A methionine sits partway along a helix of a bacterial EthD domain-containing protein, with a glycine next door and a serine and an arginine close by. That mix of greasy, tiny and polar side chains marks the site considered here, and the binder is an antibody Fv.

Target sequence: MITVSVIYPHRAGARFDFDYYLRQHMPMVQQLLGNALKGMRVDRGLSGAEPGSAPGYVAQALLLCESLEAFQQAFGPVASRIMGDIPNYTDIQPDIQFSEVALWDERQPGVSGWYANAQ

Starting design: VH: QVQLVQSGAEVKKPGASVKVSCKASGYSFAIYTLNWVRQAPGQGLEWMGEIWPALLIIYYDEKFQGRVTMTRDTSISTAYMELSRLRSDDTAVYYCARIDFDPIEISAYWGQGTTVTVSS VL: DIQMTQSPSFLSASVGDRVTITCRASQSIGNGLAWYQQKPEKAPKRLIYKASILQSGVPSRFSGSGSGTEFTLTISSLQPEDFATYYCQQYNRAPLTFGQGTKLEIK

Predicted starting complex, target first:
């Protein structure tokens, strides 16, 4: 299992349209990646650790895939569609990172949208 | 400002290869796909393939599979398209383009085009 | 691959006319369609994306409609500068195929 992290660094005066991102962009990403996408989560930045401080990033998405190869195979045909949509919700250039899942622990199943028990 | 600058015109003989460069500036080269499109004289636009520079993810149109190679050098923000075993019907203007859907910018970003002439 | 069929291939019209160009996809592309205008010896210029969203700086006489497999570009009142070749392109999934083009000529 790997995660694809798409991180939008906080920048004063930058535009980030969460309504478009959550209602149009991310549903499109889910449809286009299909079964290769095993889970996704979007975080909205609240603050840094200091009271009243700006968050380090305004938003991030985490995409769960079985492997980097599975992600590449699903993403390749739809890369232009997905990446080309970014300017419709932000002028921030995202940082993208690929990671191996080293530990996953869901203490309260069904609280997260990633690994909710379906049985 | 986004700019795509292509290499100059080329004249080739049948059976040779051509390599066209596309230098990008004004944006993070790795994040957006680059597409290659050609147009033969008096003909329509023909999509050849795309490259996502971040992981070197490439998709070719089946028509060009086996003859086209797309590469990039992220250190100089430059993409390349090489077409081998050239034929006279490969005579065309070759464009690189960055496809995005910016509601504020006037259009998708296209290079100026590179004319490739294949003649004996 | 998704085939894009454009009609008509040629269109003859006068300044002030309303014209419609159609584009059909061989399978659903949702709203992943763009319209381009190309003048001789120039790179294509995008007019419309997402089937109906007008690119900034494009005159409001241009409009697009459709979703799924059937799409139209409409020019409500032709101007002299609108005589060009028009292409649709699907960008929902690679290969990002173009229609064969519609040459719009002055009558």
């Amino acid at each position: 299992m790997i995660t694809v992290s798409v991180i939008y660094p906080h920048r004063a005066g930058a535009r980030f349209d969460f309504d478009y991102y959550l209602r149009q962009h991310m549903p499109m990403v889910q449809q286009l990646l299909g079964n290769a996408l095993k889970g996704m989560r979007v975080d909205r930045g609240l603050s840094g650790a200091e009271p009243g401080s700006a968050p380090g990033y305004v938003a991030q998405a985490l995409l769960l895939c079985e492997s980097l190869e599975a992600f590449q195979q699903a993403f390749g045909p739809v890369a232009s569609r997905i990446m080309g949509d970014i300017p419709n919700y932000t002028d921030i250039q995202p940082d993208i990172q690929f990671s191996e899942v080293a530990l996953w622990d869901e203490r309260q199943p069904g609280v997260s949208g990633w690994y909710a028990n379906a049985q | 400002q986004v700019q795509l600058v292509q290499s100059g015109a080329e004249v080739k003989k049948p059976g040779a290869s051509v390599k066209v460069s596309c230098k990008a500036s004004g944006y993070s080269f790795a994040i957006y796909t680059l597409n290659w499109v050609r147009q033969a004289p008096g003909q329509g636009l023909e999509w050849m393939g795309e490259i996502w520079p971040a992981l070197l993810i490439i998709y070719y149109d089946e028509k060009f599979q086996g003859r086209v190679t797309m590469t990039r050098d992220t250190s100089i923000s430059t993409a390349y398209m090489e077409l081998s075993r050239l034929r006279s019907d490969d005579t065309a203007v070759y464009y690189c383009a960055r496809i995005d859907f910016d509601p504020i910018e006037i259009s998708a970003y296209w290079g100026q085009g590179t004319t490739v002439t294949v003649s004996s | 691959d998704i085939q894009m069929t454009q009609s008509p291939s040629f269109l003859s019209a006068s300044v002030g006319d309303r014209v419609t160009i159609t584009c059909r996809a061989s399978q659903s592309i949702g709203n992943g369609l763009a319209w381009y205008q190309q003048k001789p010896e120039k790179a294509p210029k995008r007019l419309i994306y997402k089937a109906s969203i007008l690119q900034s700086g494009v005159p409001s006489r241009f409009s697009g409609s459709g979703s799924g497999t059937e799409f139209t570009l409409t020019i409500s009142s032709l101007q002299p500068e609108d005589f060009a070749t028009y292409y649709c392109q699907q960008y929902n999934r690679a290969p990002l195929t173009f229609g064969q083009g519609t040459k719009l000529e002055i009558k």

All structures and outcomes here come from a predictive model rather than from measurement, so real binding could differ. Binder residues carry H: for the heavy chain or L: for the light chain, and target residues have no prefix. Numbering runs sequentially along each chain, without an antibody scheme. Each step makes a mutation in the incumbent, the best design so far.

Q: What does H:P103Y do in CDR-H3?

A: It underperforms the starting design in silico and is dropped. The proline rests against P87, and so does the tyrosine, but the loop around it rearranges its contacts. The backbone hydrogen bond with G84 passes from H:F101 to H:D102, which leaves P87 and also bonds to N88. Proline restricts the backbone, so it may be holding the loop in a useful shape.

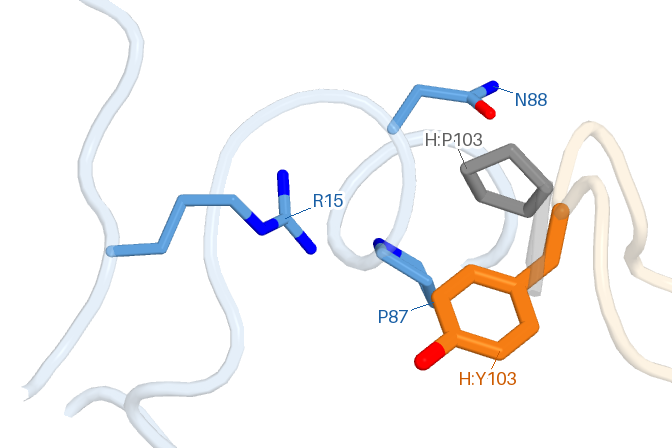
H:P103Y beside target residues R15, P87 and N88, with the old side chain in gray, the new one in orange and the target's residues in blue. Throughout, dashed lines are the polar contacts of just the one model drawn; some don't hold up in repeat predictions, and the text doesn't count them.

Q: How does L:G30Y fare in CDR-L1?

A: It is predicted to be tolerated, with no clear gain, so the incumbent stays. The glycine has no stable contact with the target, while the tyrosine lies against Q31 and hydrogen bonds to it. An added contact away from the main patch need not improve a design.

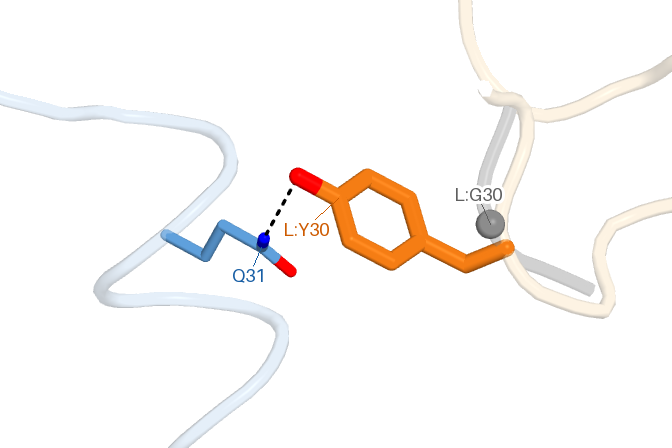
L:G30Y with target residue Q31.

Q: What about H:E50Y in CDR-H2?

A: The mutation is predicted to be damaging and is not kept. The glutamate hydrogen bonds to S80, whereas the tyrosine bonds to the backbone of Q72 and leans on G76. The binder shifts, separating H:S28 from Q93, H:I31 from P94 and H:T33 from A79. Making room for the ring probably costs more than its contacts return.

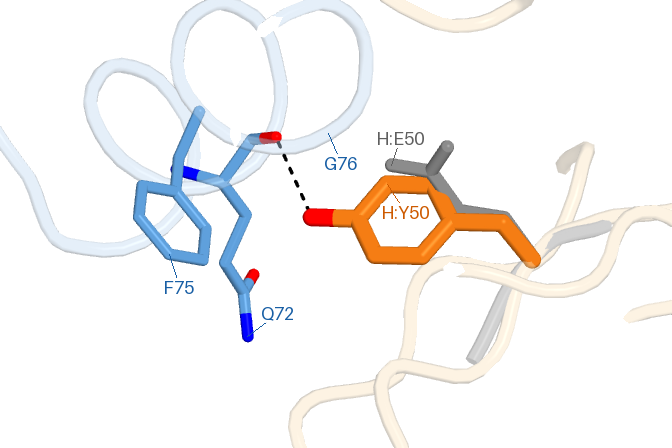
H:E50Y with target residues Q72, F75 and G76, the old binder overlaid on the new pose.

Q: What happens with H:F29D in CDR-H1?

A: It outperforms the starting design in silico by a wide margin and becomes the incumbent. The phenylalanine has no lasting target contact, and the aspartate only grazes Q93, but the binder settles into a different pose. H:I31 gains M83, and H:W52 gains A79 and S80. The same three contacts lost with H:E50Y go here too, so they are evidently dispensable. The benefit looks indirect: removing the bulky ring may let the loops seat their hydrophobic side chains against the helix.

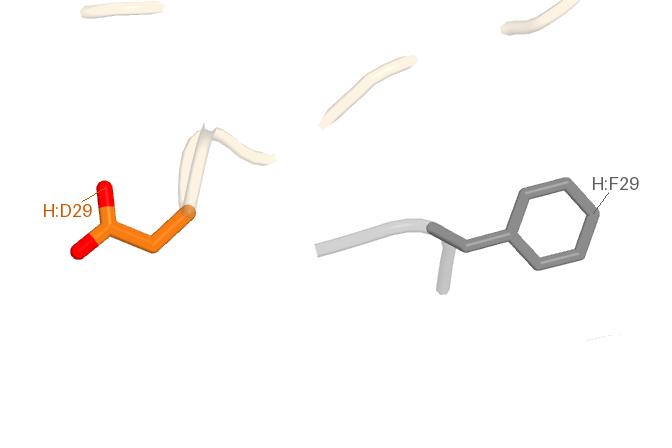
H:F29D, with the old binder overlaid on the new pose and no target residue near enough to draw.

Q: How does the neighbouring H:A30L compare?

A: It falls far short of the new incumbent in silico, and alanine stays. The alanine brushes Q93, while the leucine finds no steady partner. H:I31 loses I96, and H:F101 trades S80 and M83 for P87. New polar contacts, including a salt bridge from L:K50 to D85, apparently cannot make up for the disturbed packing.

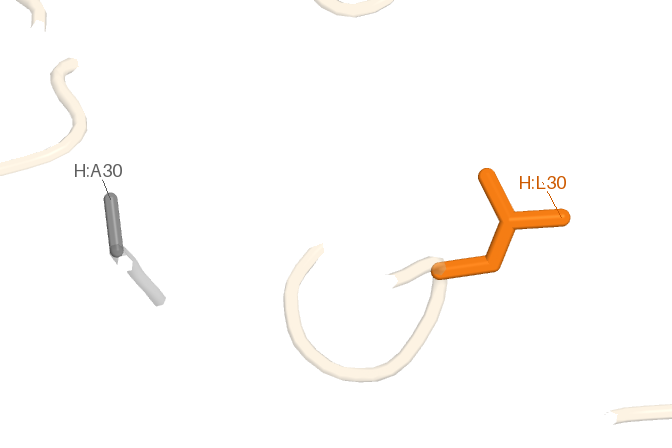
H:A30L, with the old binder superimposed on the new pose and no target residue in range.

Q: Does H:I104V in CDR-H3 make a difference?

A: The prediction is neutral, and the incumbent stands. The isoleucine only just reaches D91, and valine, one carbon smaller, has no consistent contact. That marginal touch seems to contribute little.

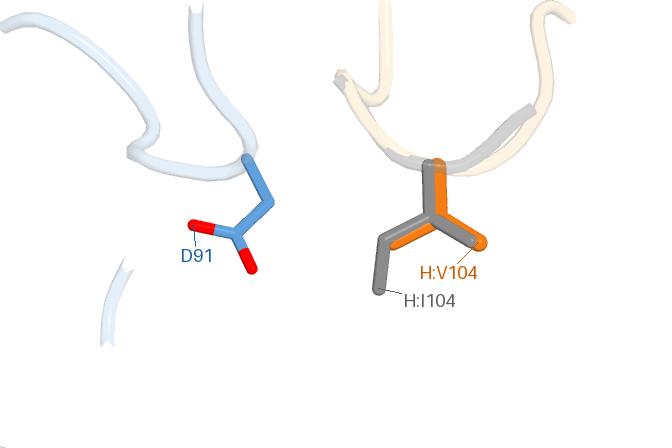
H:I104V with target residue D91.

Q: What comes of L:Y91G in CDR-L3?

A: It is predicted to be severely damaging and is discarded. The tyrosine presses against S80, and with glycine the model can no longer place the binder reliably. There are no new contacts to interpret, but replacing a ring with a flexible glycine plausibly removes both a packing surface and support for the loop.

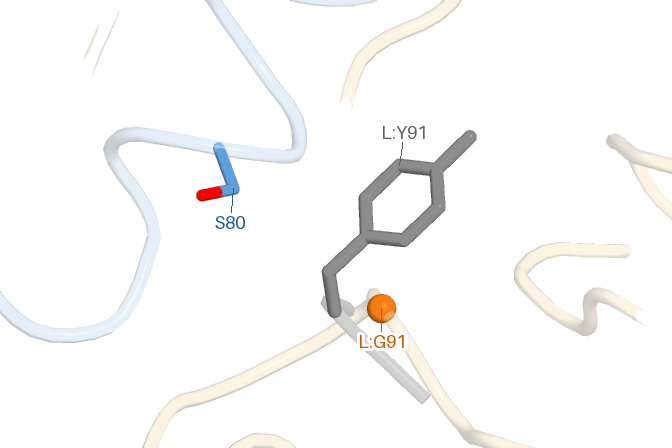
L:Y91G with target residue S80.

Q: And L:N92V, one position along?

A: This one is tolerated in silico, though not adopted. The asparagine both hydrogen bonds to R81 and lies against it, while valine keeps only the packing. Arginine has a long hydrocarbon stem, and a nonpolar contact there may offset the missing bond.

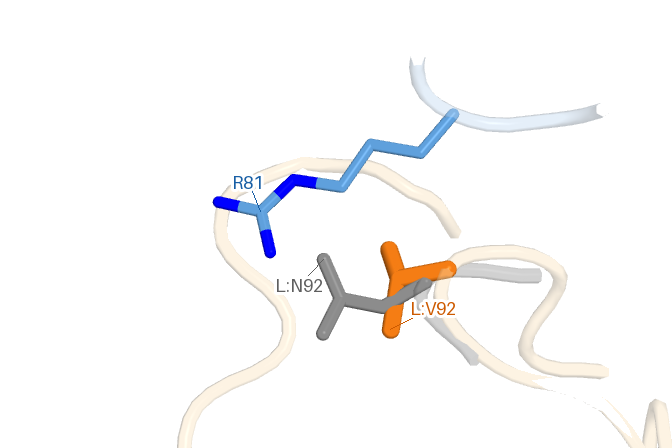
L:N92V with target residue R81.

Q: Back in CDR-H3, what does H:P103N do?

A: It underperforms heavily in silico, so proline remains. In the current pose, the proline nestles against D91, I92 and Q93 in a target loop. Asparagine retains only D91, and gains elsewhere, H:I31 on P94 and L:R93 on P77, do not rescue it. Together with the tyrosine result, this suggests that a compact, rigid ring suits the position.

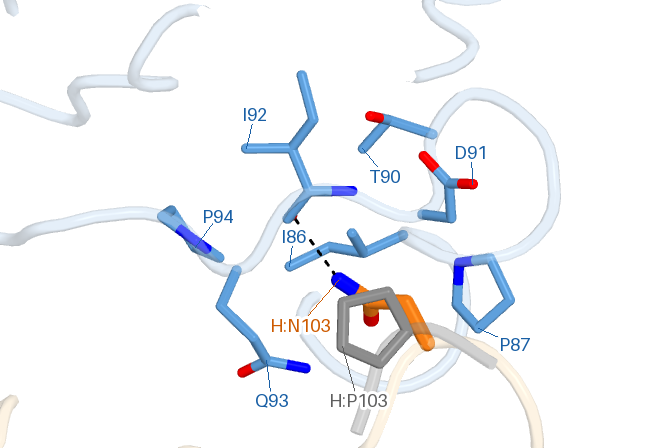
H:P103N with target residues I86, P87 and T90 through P94.

Q: What is the effect of H:F101M in the same loop?

A: The model predicts serious damage, and the mutation is rejected. The phenylalanine spans S80, M83 and G84, whereas methionine covers only the latter two. H:I31 also loses M83, and H:L56 loses L68 and F98, although the light chain gains polar contacts. Because G84 has no side chain, the helix probably offers a shallow surface that a flat ring covers better than a flexible chain.

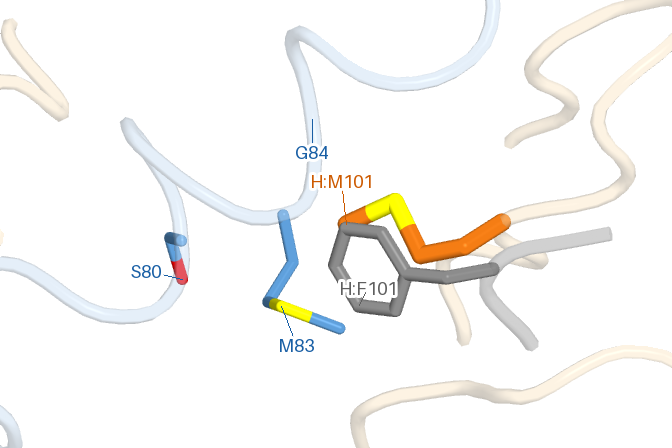
H:F101M with target residues S80, M83 and G84.

Q: How does H:Y59L fare in CDR-H2?

A: It is predicted to be advantageous and joins H:F29D in the incumbent. The tyrosine sits against P77, and the leucine sits against G76 instead. A shorter, branched hydrophobic side chain may fit more closely over the backbone that this glycine leaves exposed.

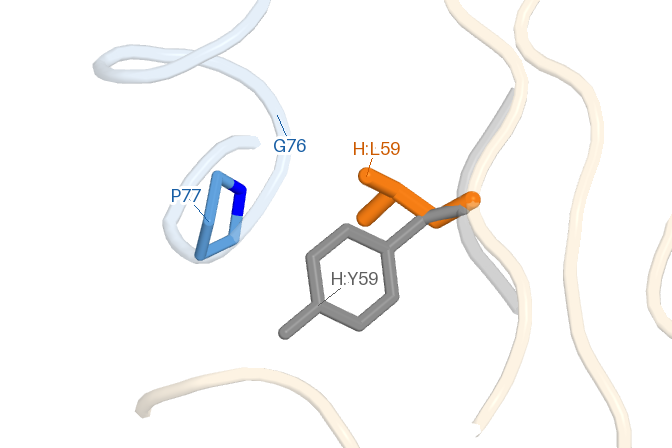
H:Y59L with target residues G76 and P77.

Q: With H:L59 in place, what does H:F101M do?

A: Again it underperforms by a large margin in silico, and phenylalanine is retained. Of the ring's contacts with S80, M83 and G84, methionine now keeps only G84. H:I31 loses I96, H:I106 loses G84, and L:K50 loses its hydrogen bond to N88. Seeing this outcome in both backgrounds strengthens the case for the ring.

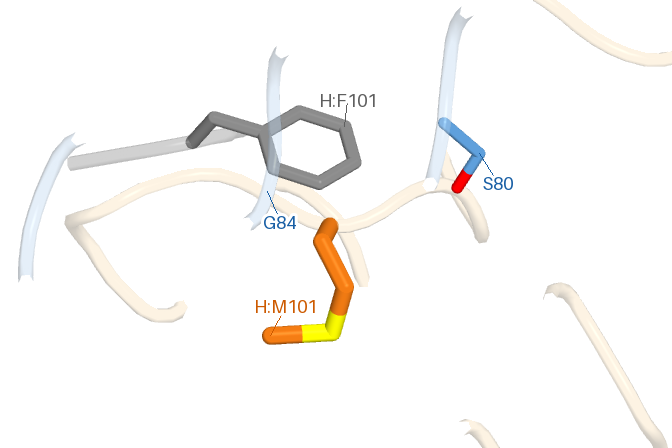
H:F101M with target residues S80 and G84, the old binder overlaid on the new pose.

Q: What about L:G32N in CDR-L1?

A: It outperforms the incumbent in silico and is carried forward. The glycine makes no stable contact, and the asparagine only skims R81. Meanwhile, L:K50 moves its hydrogen bond from N88 to the backbone of G84. The gain may come from a small adjustment of the light chain against the helix, though the contacts do not settle the cause.

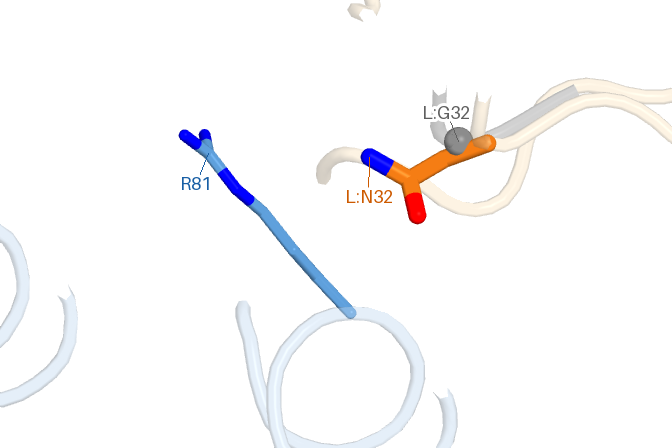
L:G32N with target residue R81.

Q: What happens with L:R93P in CDR-L3?

A: The prediction is that it is damaging, so arginine stays. The arginine lightly touches P77 and V78, and proline sits more firmly on P77. However, L:N92 loses its hydrogen bond to R81, and H:I106 comes away from P87. Since L:N92V gives up that bond without clear harm, the lost packing or proline's backbone constraint seems the likelier cause.

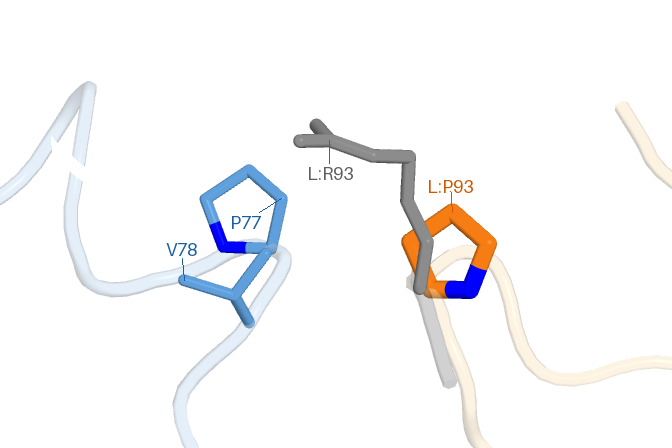
L:R93P with target residues P77 and V78.

Q: How does H:I31W compare in CDR-H1?

A: It underperforms in silico and is set aside. The isoleucine fits against M83, P94 and I96. Tryptophan contacts M83, Q93 and I96 and hydrogen bonds to the backbone of P94. Further hydrogen bonds appear elsewhere, but H:L55 moves from I96 to F98, and H:L56 loses both L68 and F98. The larger ring may win its contacts at the expense of CDR-H2.

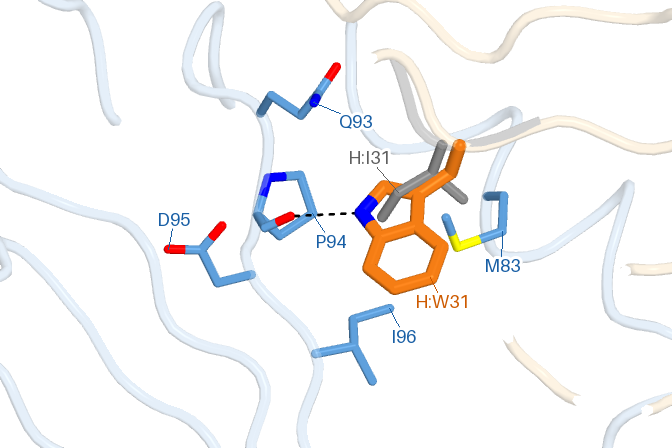
H:I31W with target residues M83, Q93, P94, D95 and I96.

Q: What does H:D29N do in that loop?

A: It is predicted to be tolerated, leaving the incumbent unchanged. Aspartate and asparagine both just graze Q93, and L:N32 now rests against R81. Negative charge therefore seems unnecessary here, which fits the idea that the earlier gain comes from replacing phenylalanine with something small and polar.

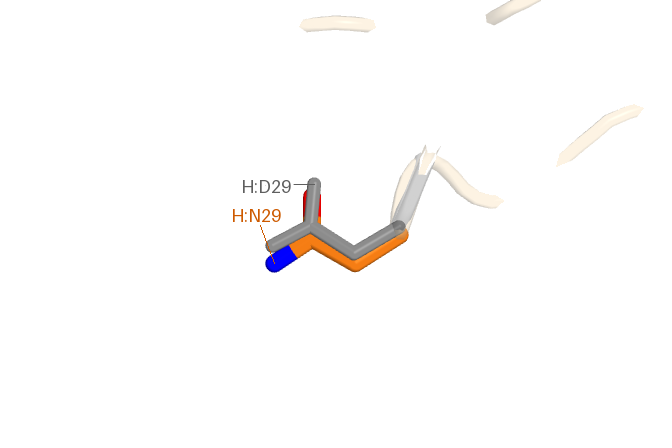
H:D29N, with no target residue close enough to show.

Q: What comes of L:N32K in CDR-L1?

A: It is strongly damaging in silico and is not kept. The asparagine lies at the edge of R81, and with lysine the model finds no dependable arrangement of the complex. A long, positive side chain could crowd or repel the arginine, a problem neither glycine nor asparagine would have, but that remains an inference.

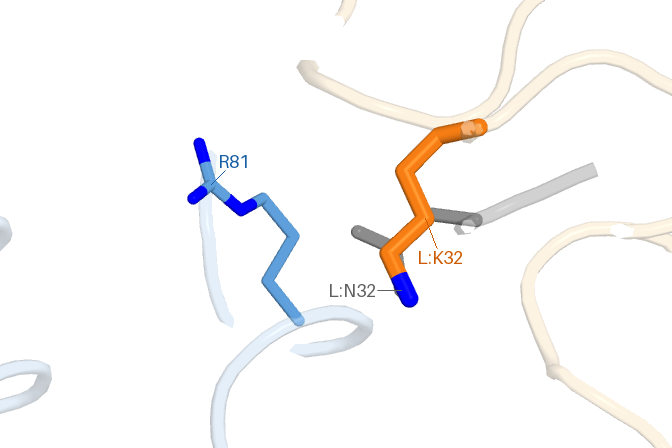
L:N32K with target residue R81.

The best design overall carries H:F29D, H:Y59L and L:G32N. It far outperforms the starting design in silico, and its interface is predicted with confidence.

Final design: VH: QVQLVQSGAEVKKPGASVKVSCKASGYSDAIYTLNWVRQAPGQGLEWMGEIWPALLIILYDEKFQGRVTMTRDTSISTAYMELSRLRSDDTAVYYCARIDFDPIEISAYWGQGTTVTVSS VL: DIQMTQSPSFLSASVGDRVTITCRASQSIGNNLAWYQQKPEKAPKRLIYKASILQSGVPSRFSGSGSGTEFTLTISSLQPEDFATYYCQQYNRAPLTFGQGTKLEIK

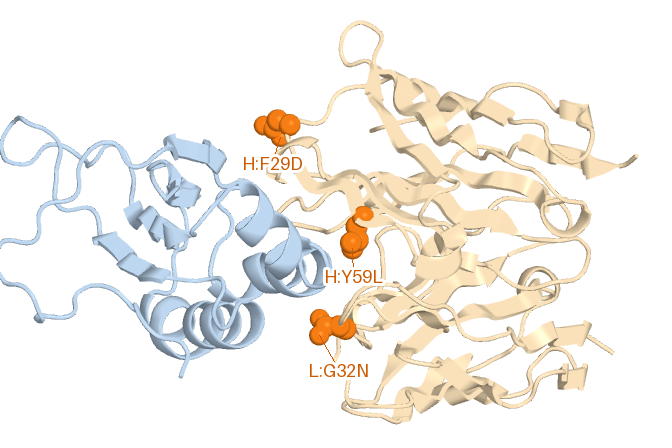
The whole final complex, with the target in pale blue, the binder in pale orange and the side chains that differ from the start as orange spheres.

For this target, the predictions favor closely fitted hydrophobic side chains around M83. Aromatic rings cover the helix: H:F101 over S80, M83 and G84, H:W52 over A79, S80 and M83, and L:Y91 at S80. Medium aliphatic residues surround them, with H:I31 bridging M83, P94 and I96, H:L59 on G76, and H:L55, H:L56 and H:I57 covering the patch around F75 and F98. A rigid H:P103 suits the loop from D91 to Q93. Of these, H:W52 and H:L55 through H:I57 are supported only by their modelled contacts, as no step changes them.

At the margins, the predictions favor small polar residues: aspartate or asparagine at H:29, and asparagine at L:32 beside R81. They disfavor extra bulk at H:30, H:31 and H:50, proline at L:93, lysine at L:32, and the loss of the rings at H:101 and L:91. Extra hydrogen bonds or salt bridges are not expected to help when they come at the cost of the central packing.